# Mutations in a minibinder against a putative sugar epimerase

Target, the putative N-acetylmannosamine-6-phosphate 2-epimerase of Malacoplasma penetrans: MKDVILRKIKNNLVVSCQAVGEETLNNDIAITLMAKACLEGGAKVLRLSQYSHIKSIKSISGKTPIIGLIKSNYENSEVIITPSIKEVDLLLSLNVDCIAIDATNRKRPSETLEVIFKYCREKSPNTLLMADCATIDDVKNADKLGFDLIGTTLRGYTKETFGKSNMDNDYSFIKECLSSIKTPLIAEGGIWEPYQVKDLLDLGCFAVVVGSAITRPKEITKYFLKALDN

Starting binder, 66 residues: MTEKDRMREFFESDEGKAALKKYAESSSSKDKRSSIDDFDLNNEDDMDALREIAADALKEMGLYKI

Structure prediction before any mutation:
């Protein structure tokens, strides 16, 4: 079961198709049509967020592997990606192929990362677990804990890493991750150009996730408009 | 694009300017710097201060971009 899903992800593009909050596309119909369009374009794996969006997209995605997460905002925690067992239970009820979990060392609203990890393994041993990481220490800890996949997702999105990027210094962070762990690494975050996807796969990344550059027209418009700046 | 370039770009945006203004107006802060130009991006203490100032914006960026 896990091996079949891992084979579908390997050496492939994962399309992150998400909208939250006040984003214009934050509704079940819009996000489902976006995902369908990505599938028509040849996407083989999707990364999706939020209960109703995942449920709606699954009605049209067939056997496409889904990496699922739930973003929740807790007052006393900086962790937003699948921050507790509550979000895990929602994802388990959706029968997603992989659960993505913030694997940083930041304080969570309820359980520790280790408790969440063990819960997932006990409740659904055939569900893949992806660790969303920001630092080399996060990556090494996720590898030690036994995650199936490790992602560079949070690089630049934590207080400690603000301003940093997966693209820095000829992919130096990615190279350091690859040399430090045996768990398959997925490059995610700040990937905008097809040549970057090829570069990252050639470096040895197991797969590459692209989000905003495909599925966020607001950000894509801003990207092209930078050409008008001096 | 470097870390310093990204830091400048954020704090020159409407969101970043609002964060600096809020920080400068805080009664608990003795630091009254309210523009990115008031910080030395080659100084790690200043970079750490900017990371602290951006902290509230990080949750929204995470919700939106990842």
């Amino acid at each position: 079961m896990k091996d079949v899903i891992l084979r579908k992800i390997k050496n492939n593009l994962v399309v992150s198709c998400q909208a939250v909050g006040e984003e214009t596309l934050n509704n079940d119909i819009a996000i489902t049509l976006m995902a369908k369009a990505c599938l028509e374009g040849g996407a083989k794996v999707l990364r999706l967020s939020q209960y109703s969006h995942i449920k709606s997209i699954k009605s049209i995605s067939g056997k496409t592997p889904i990496i699922g997460l739930i973003k929740s905002n807790y007052e006393n925690s900086e962790v937003i990606i699948t921050p507790s067992i509550k979000e895990v239970d929602l994802l388990l009820s959706l029968n997603v192929d992989c659960i993505a979990i913030d694997a940083t060392n930041r304080k969570r609203p309820s359980e520790t990362l280790e408790v969440i990890f063990k819960y997932c393994r006990e409740k659904s041993p055939n569900t893949l677990l992806m660790a969303d990481c920001a630092t080399i220490d996060d990556v090494k800890n996720a590898d030690k804990l036994g995650f199936d996949l490790i992602g560079t997702t949070l690089r630049g999105y934590t207080k400690e890493t603000f301003g940093k990027s997966n693209m820095d210094n000829d992919y130096s962070f990615i190279k350091e991750c690859l040399s430090s762990i045996k768990t398959p690494l997925i490059a995610e975050g700040g990937i905008w150009e097809p040549y970057q996807v090829k570069d990252l796969l050639d470096l040895g990344c197991f797969a590459v996730v692209v989000g905003s550059a495909i599925t966020r027209p607001k950000e894509i418009t801003k990207y092209f408009l930078k050409a008008l700046d001096n | 694009m470097t870390e310093k370039d990204r830091m400048r770009e954020f704090f020159e945006s409407d969101e970043g300017k609002a964060a600096l203004k809020k920080y400068a107006e805080s009664s608990s802060s003795k630091d009254k710097r309210s523009s990115i130009d008031d910080f030395d991006l080659n100084n790690e203490d200043d970079m750490d201060a900017l990371r602290e100032i951006a902290a509230d914006a990080l949750k929204e960026m995470g919700l939106y971009k990842i």

The site centres on a target loop bearing Tyr157, Lys159 and Phe162, against which the binder's first and third helices lie. The binder's C-terminal tail extends toward target Gln18, Lys71, Ile80 and Arg216. Residues belong to the binder unless identified as the target's.

All structures and binding effects here are computed predictions, not experimental measurements. Each mutant is compared with the reference, the best design up to that point.

## p.Leu58Ile

Q: What happens when Leu58, in the third helix, becomes its isomer isoleucine?

A: Predicted affinity is essentially unchanged, and the reference keeps leucine. Both side chains rest against target Tyr157, Thr158, Lys159 and Phe162, suggesting that this surface accepts either branching pattern.

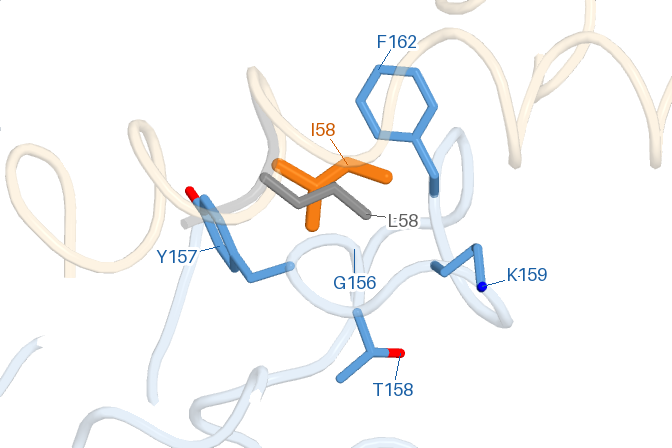
p.Leu58Ile beside target Tyr157, Lys159 and Phe162, with the old side chain gray, the new one orange and target residues blue. Each close-up shows one of several predicted models, with close polar atoms joined by dashes; the discussion ignores those that don't recur across predictions.

## p.Leu63Pro + p.Tyr64Pro + p.Lys65His

Q: How does the tail respond to prolines at 63 and 64 and histidine at 65?

A: The calculation strongly disfavors this mutant, and it is dropped. Position 63 trades target Ile80 for Tyr157, while position 64 loses its contact with target Glu23 and its backbone hydrogen bond to target Arg216. His65 forms new hydrogen bonds to target Ser16, Gln18 and Arg216. Consecutive prolines may constrain the tail too much, though no mutation is isolated.

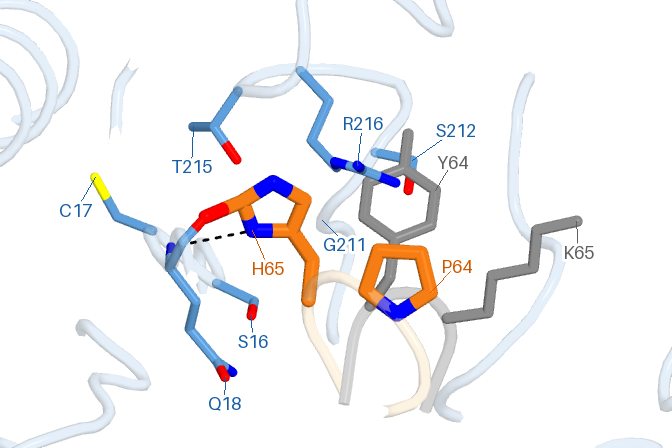
p.Lys65His and p.Tyr64Pro near target Ser16, Gln18 and Arg216, with the old binder superimposed on the new pose.

## p.Glu52Asp

Q: Does shortening Glu52, in the third helix, to aspartate matter?

A: It is expected to reduce affinity, so glutamate stays. Either acid forms a salt bridge with target Lys159. Contacts shift elsewhere, with Gly62 losing its backbone hydrogen bond to target Lys71 and Leu58 leaving target Thr158. Perhaps the shorter side chain keeps its salt bridge by displacing the helix.

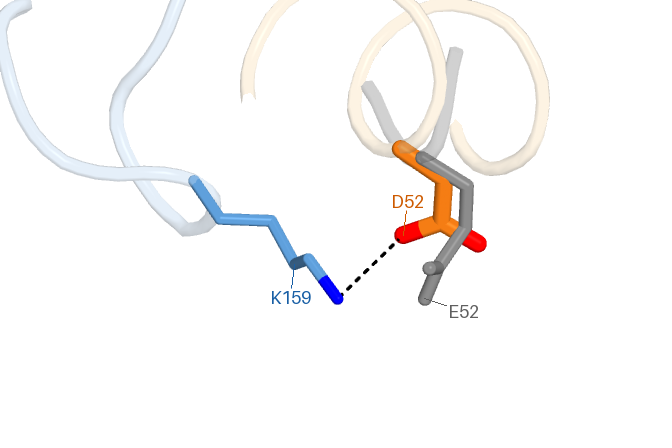
p.Glu52Asp next to target Lys159.

## p.Glu60Lys + p.Lys65Gly

Q: What comes of lysine at 60, in the third helix, together with glycine at 65?

A: The pair is expected to enhance affinity and becomes the reference. Neither residue at 60 makes lasting contact with the target. Lys65 lies against target Tyr157, whereas Gly65 hydrogen-bonds through its backbone to target Ser16. Glu15 also gains a salt bridge to target Lys218. Glycine may let the tail settle closer, but its effect cannot be separated from the charge reversal at 60.

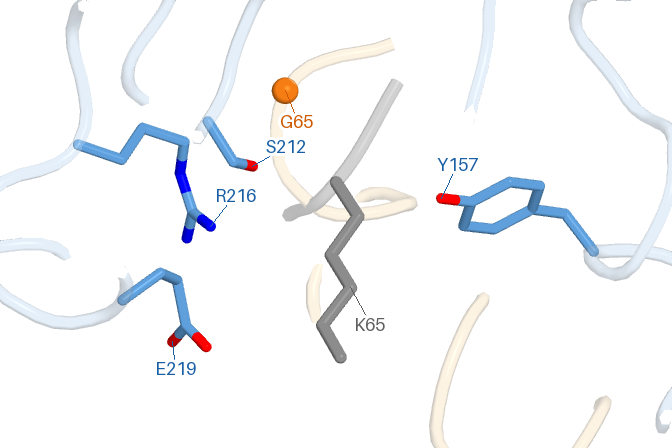
p.Lys65Gly among target Tyr157, Ser212, Arg216 and Glu219.

## p.Leu63Gly

Q: What if Leu63, in the tail, also becomes glycine?

A: This mutation is disfavored by the calculation and is not kept. Leucine nestles against target Ile80 and Ile81, while glycine only grazes the area. The lost hydrophobic contact is the likely cost, possibly compounded by a looser tail.

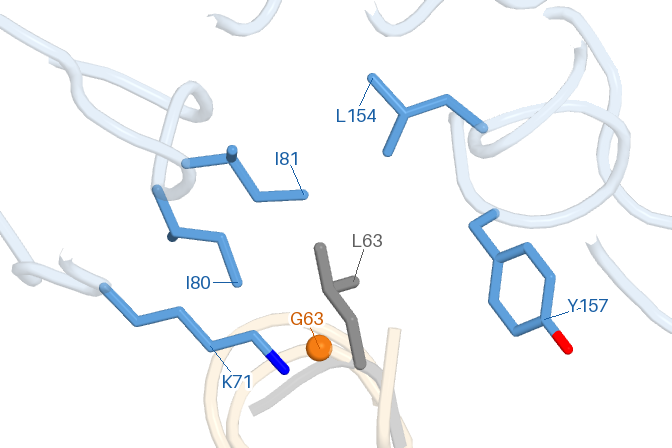
p.Leu63Gly with target Lys71, Ile80, Ile81 and Tyr157.

## p.Arg51Lys + p.Ala54Gly + p.Asp56Lys

Q: How does the third helix fare with lysines at 51 and 56 and glycine at 54?

A: The calculation favors the combination, and all three mutations enter the reference. Lys51 lies against target Phe162, which arginine only brushes, while Gly54 gives up most of alanine's contact with that ring. Position 56 has no stable target partner in either form. Phe11 also reaches target Phe162, and Asp48 pairs with target Lys159. Repacking around the ring may explain the gain, but no single mutation can be credited.

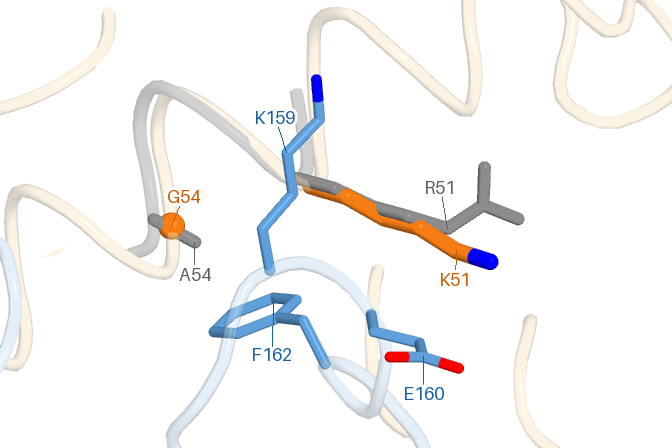
p.Arg51Lys and p.Ala54Gly by target Lys159, Glu160 and Phe162.

## p.Met7Leu + p.Phe10Leu + p.Gly65Leu

Q: What do leucines do at 7 and 10, in the first helix, and at 65?

A: Together they are expected to reduce affinity greatly, and the reference stands. Positions 7 and 10 still meet target Phe162, though position 7 loses target Gly163. Leu65 touches target Tyr157 and Glu219 but lacks glycine's backbone hydrogen bonds to target Ser16 and Gln18. The penalty could come from the tail, the helix or both.

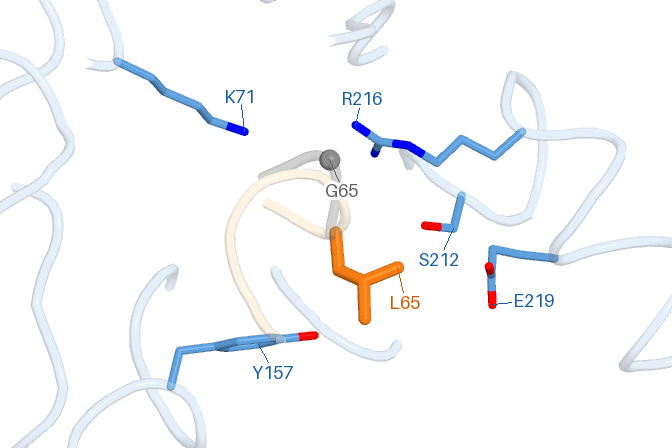
p.Gly65Leu amid target Tyr157, Ser212, Arg216 and Glu219.

## p.Lys51Arg + p.Gly65Lys

Q: What follows from restoring the starting arginine at 51 and lysine at 65?

A: A large drop in predicted affinity follows, so neither is retained. Arg51 still contacts target Phe162 and adds target Lys159. Lys65 keeps the backbone bonds to target Ser16 and Gln18 and adds a hydrogen bond to target Ser212, but brings its positive charge close to target Arg216. Repulsion is a plausible cause. The salt bridges from Glu9 to target Lys226 and from Glu15 to target Lys218 also disappear.

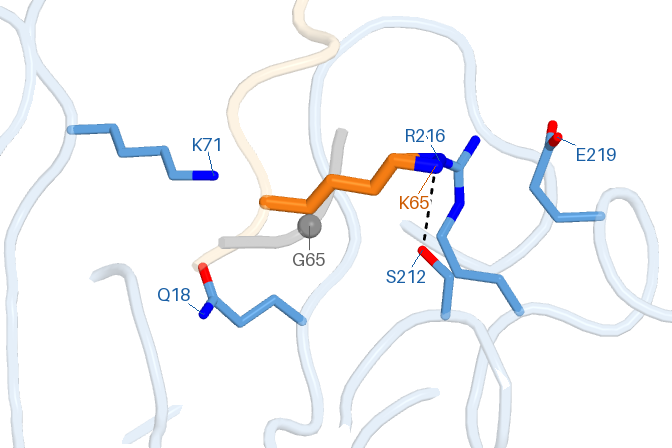
p.Gly65Lys near target Gln18, Ser212 and Arg216.

## p.Glu9Tyr + p.Glu15Tyr + p.Leu63Ala

Q: What is the effect of tyrosines at 9 and 15, in the first and second helices, plus alanine at 63?

A: The mutant is disfavored by the calculation and set aside. Glu9 forms a salt bridge with target Lys226, as Glu15 does with target Lys218 and Lys222. The tyrosines replace these with hydrogen bonds to target Lys226 and Lys218. Ala63 still touches target Ile80 but misses target Ile81. Lost charge pairing and reduced hydrophobic contact may both contribute.

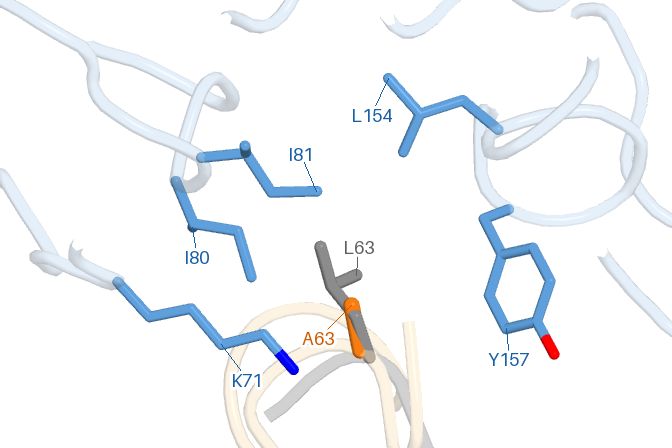
p.Leu63Ala beside target Lys71, Ile80 and Ile81.

## p.Arg6Leu + p.Lys59Tyr

Q: How do leucine at 6, in the first helix, and tyrosine at 59, in the third, compare with the reference?

A: They are strongly disfavored by the calculation and go no further. Leucine cannot reproduce the salt bridge from Arg6 to target Asp168 or its hydrogen bond to the backbone of target Gly163. Tyr59 remains against target Glu78 and Ile80 and bonds to target Asn73 and Tyr74, but forfeits the salt bridge to target Glu78. Removing these charged partners probably hurts, in unknown proportions.

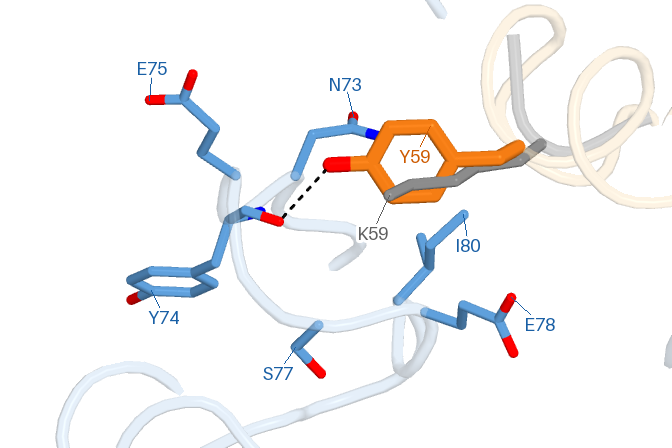
p.Lys59Tyr with target Asn73, Tyr74, Glu78 and Ile80.

## p.Glu15Asp + p.Leu58Gln

Q: What results from aspartate at 15 combined with glutamine at 58?

A: The pair is expected to reduce affinity, leaving the reference in place. Asp15 seems too short to sustain the salt bridges to target Lys218 and Lys222. Gln58 meets target Tyr157 and Phe162 as leucine does, but a polar amide is probably less suited to those rings. Either change could be responsible.

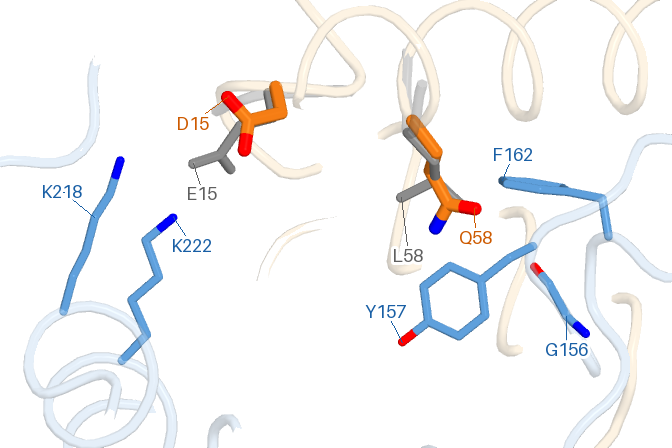
p.Leu58Gln and p.Glu15Asp with target Tyr157, Phe162, Lys218 and Lys222.

## p.Leu63Gly in the updated reference

Q: How does glycine at 63 behave now that the third helix carries Lys51, Gly54 and Lys56?

A: Again the calculation disfavors it, and leucine stays. Close contact with target Ile80 and Ile81 fades, and Ile66 loses both its contact with target Leu154 and its backbone bond to target Gln18. The same outcome in two backgrounds suggests that Leu63 anchors the tail.

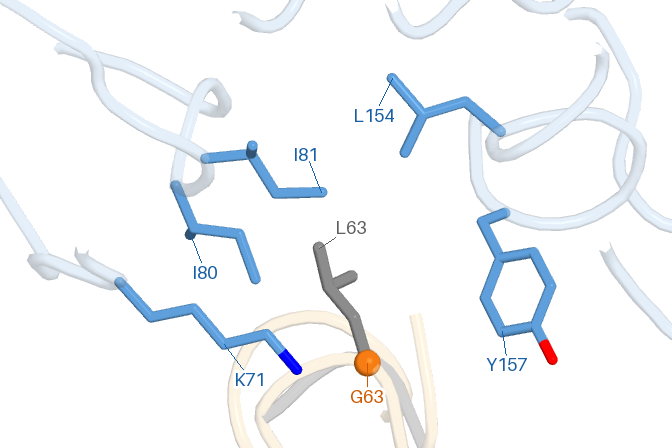
p.Leu63Gly near target Ile80, Ile81 and Leu154.

## p.Met7Ile

Q: What does isoleucine do in place of Met7 in the first helix?

A: It is expected to enhance affinity and joins the reference. Both residues contact target Phe162 and Gly163, and Phe11 loses its contact with that phenylalanine, so the contacts do not explain the gain. One possibility is that the less flexible isoleucine gives up less freedom on binding.

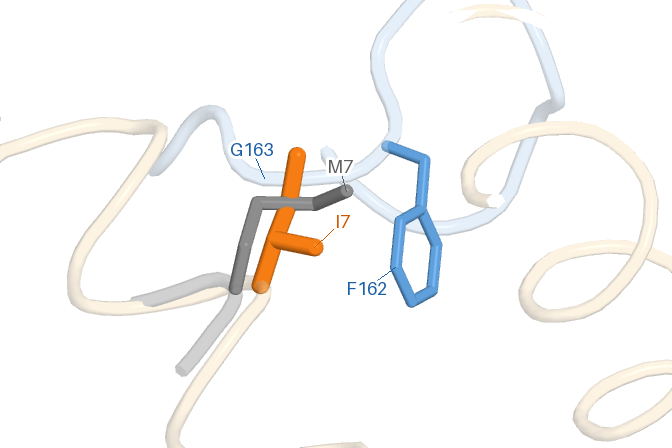
p.Met7Ile beside target Phe162 and Gly163.

## p.Lys59His

Q: What changes when histidine replaces Lys59?

A: The calculation has no clear preference, so lysine is retained. Histidine preserves the contacts with target Asn73, Glu78 and Ile80 and the hydrogen bond to the backbone of target Ser77, though not the one to target Tyr74. Since histidine is mostly neutral, a full positive charge appears dispensable here.

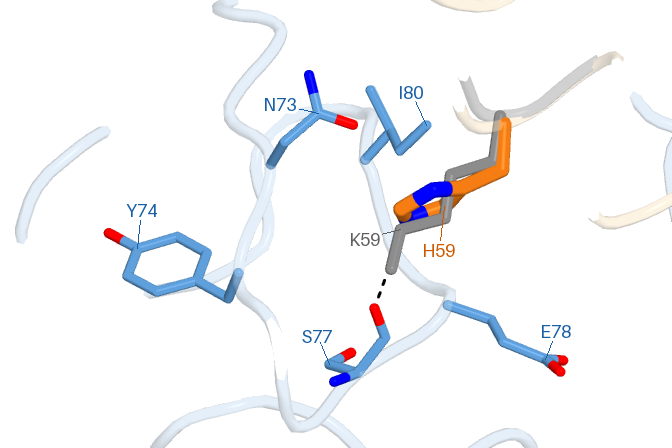
p.Lys59His among target Asn73, Tyr74, Ser77, Glu78 and Ile80.

## The resulting design

The best design carries p.Met7Ile + p.Arg51Lys + p.Ala54Gly + p.Asp56Lys + p.Glu60Lys + p.Lys65Gly, and the calculation strongly favors it over the start. Its interface is predicted with confidence.

Final sequence: MTEKDRIREFFESDEGKAALKKYAESSSSKDKRSSIDDFDLNNEDDMDALKEIGAKALKKMGLYGI

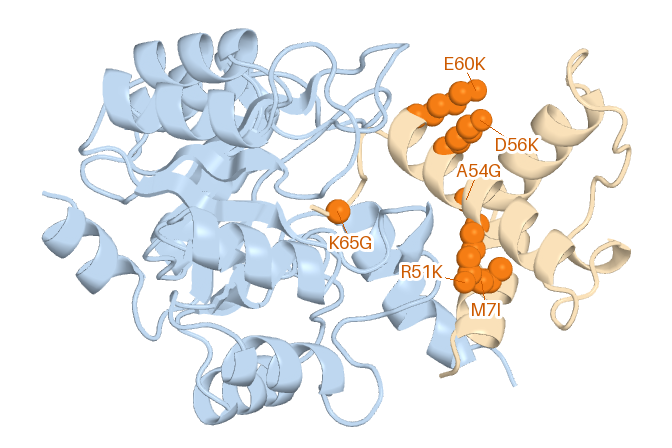
The final complex, with the target pale blue, the binder pale orange and side chains that differ from the start as orange spheres.

## What this target wants from a binder

The predictions favor hydrophobic side chains around target Tyr157 and Phe162: Ile7, Phe10, and leucine or isoleucine at 58. Lys51 joins this patch, though it is favored only as tested alongside Gly54 and Lys56.

In the tail, they favor a bulky hydrophobic Leu63 against target Ile80 and Ile81, with the unvaried Ile66 against target Thr153, Leu154 and Tyr157. Glycine at 65 appears preferable, perhaps for its small size and lack of charge near target Arg216, although it is never changed alone and has no steady contact in the final model.

Around these patches, the favored designs supply complementary charges with enough reach: Arg6 for target Asp168, Glu9 for target Lys226, Glu15 for target Lys218 and Lys222, and Glu52 for target Lys159. Position 59 accepts lysine or histidine as a hydrogen-bond donor.

The clearest changes to avoid, each disfavored alone, are removing the side chain at 63 and shortening Glu52. Combined mutants also argue, less directly, against prolines in the tail, large or positive residues at 65, a polar residue at 58, and breaking the salt bridges at 6, 9 and 15.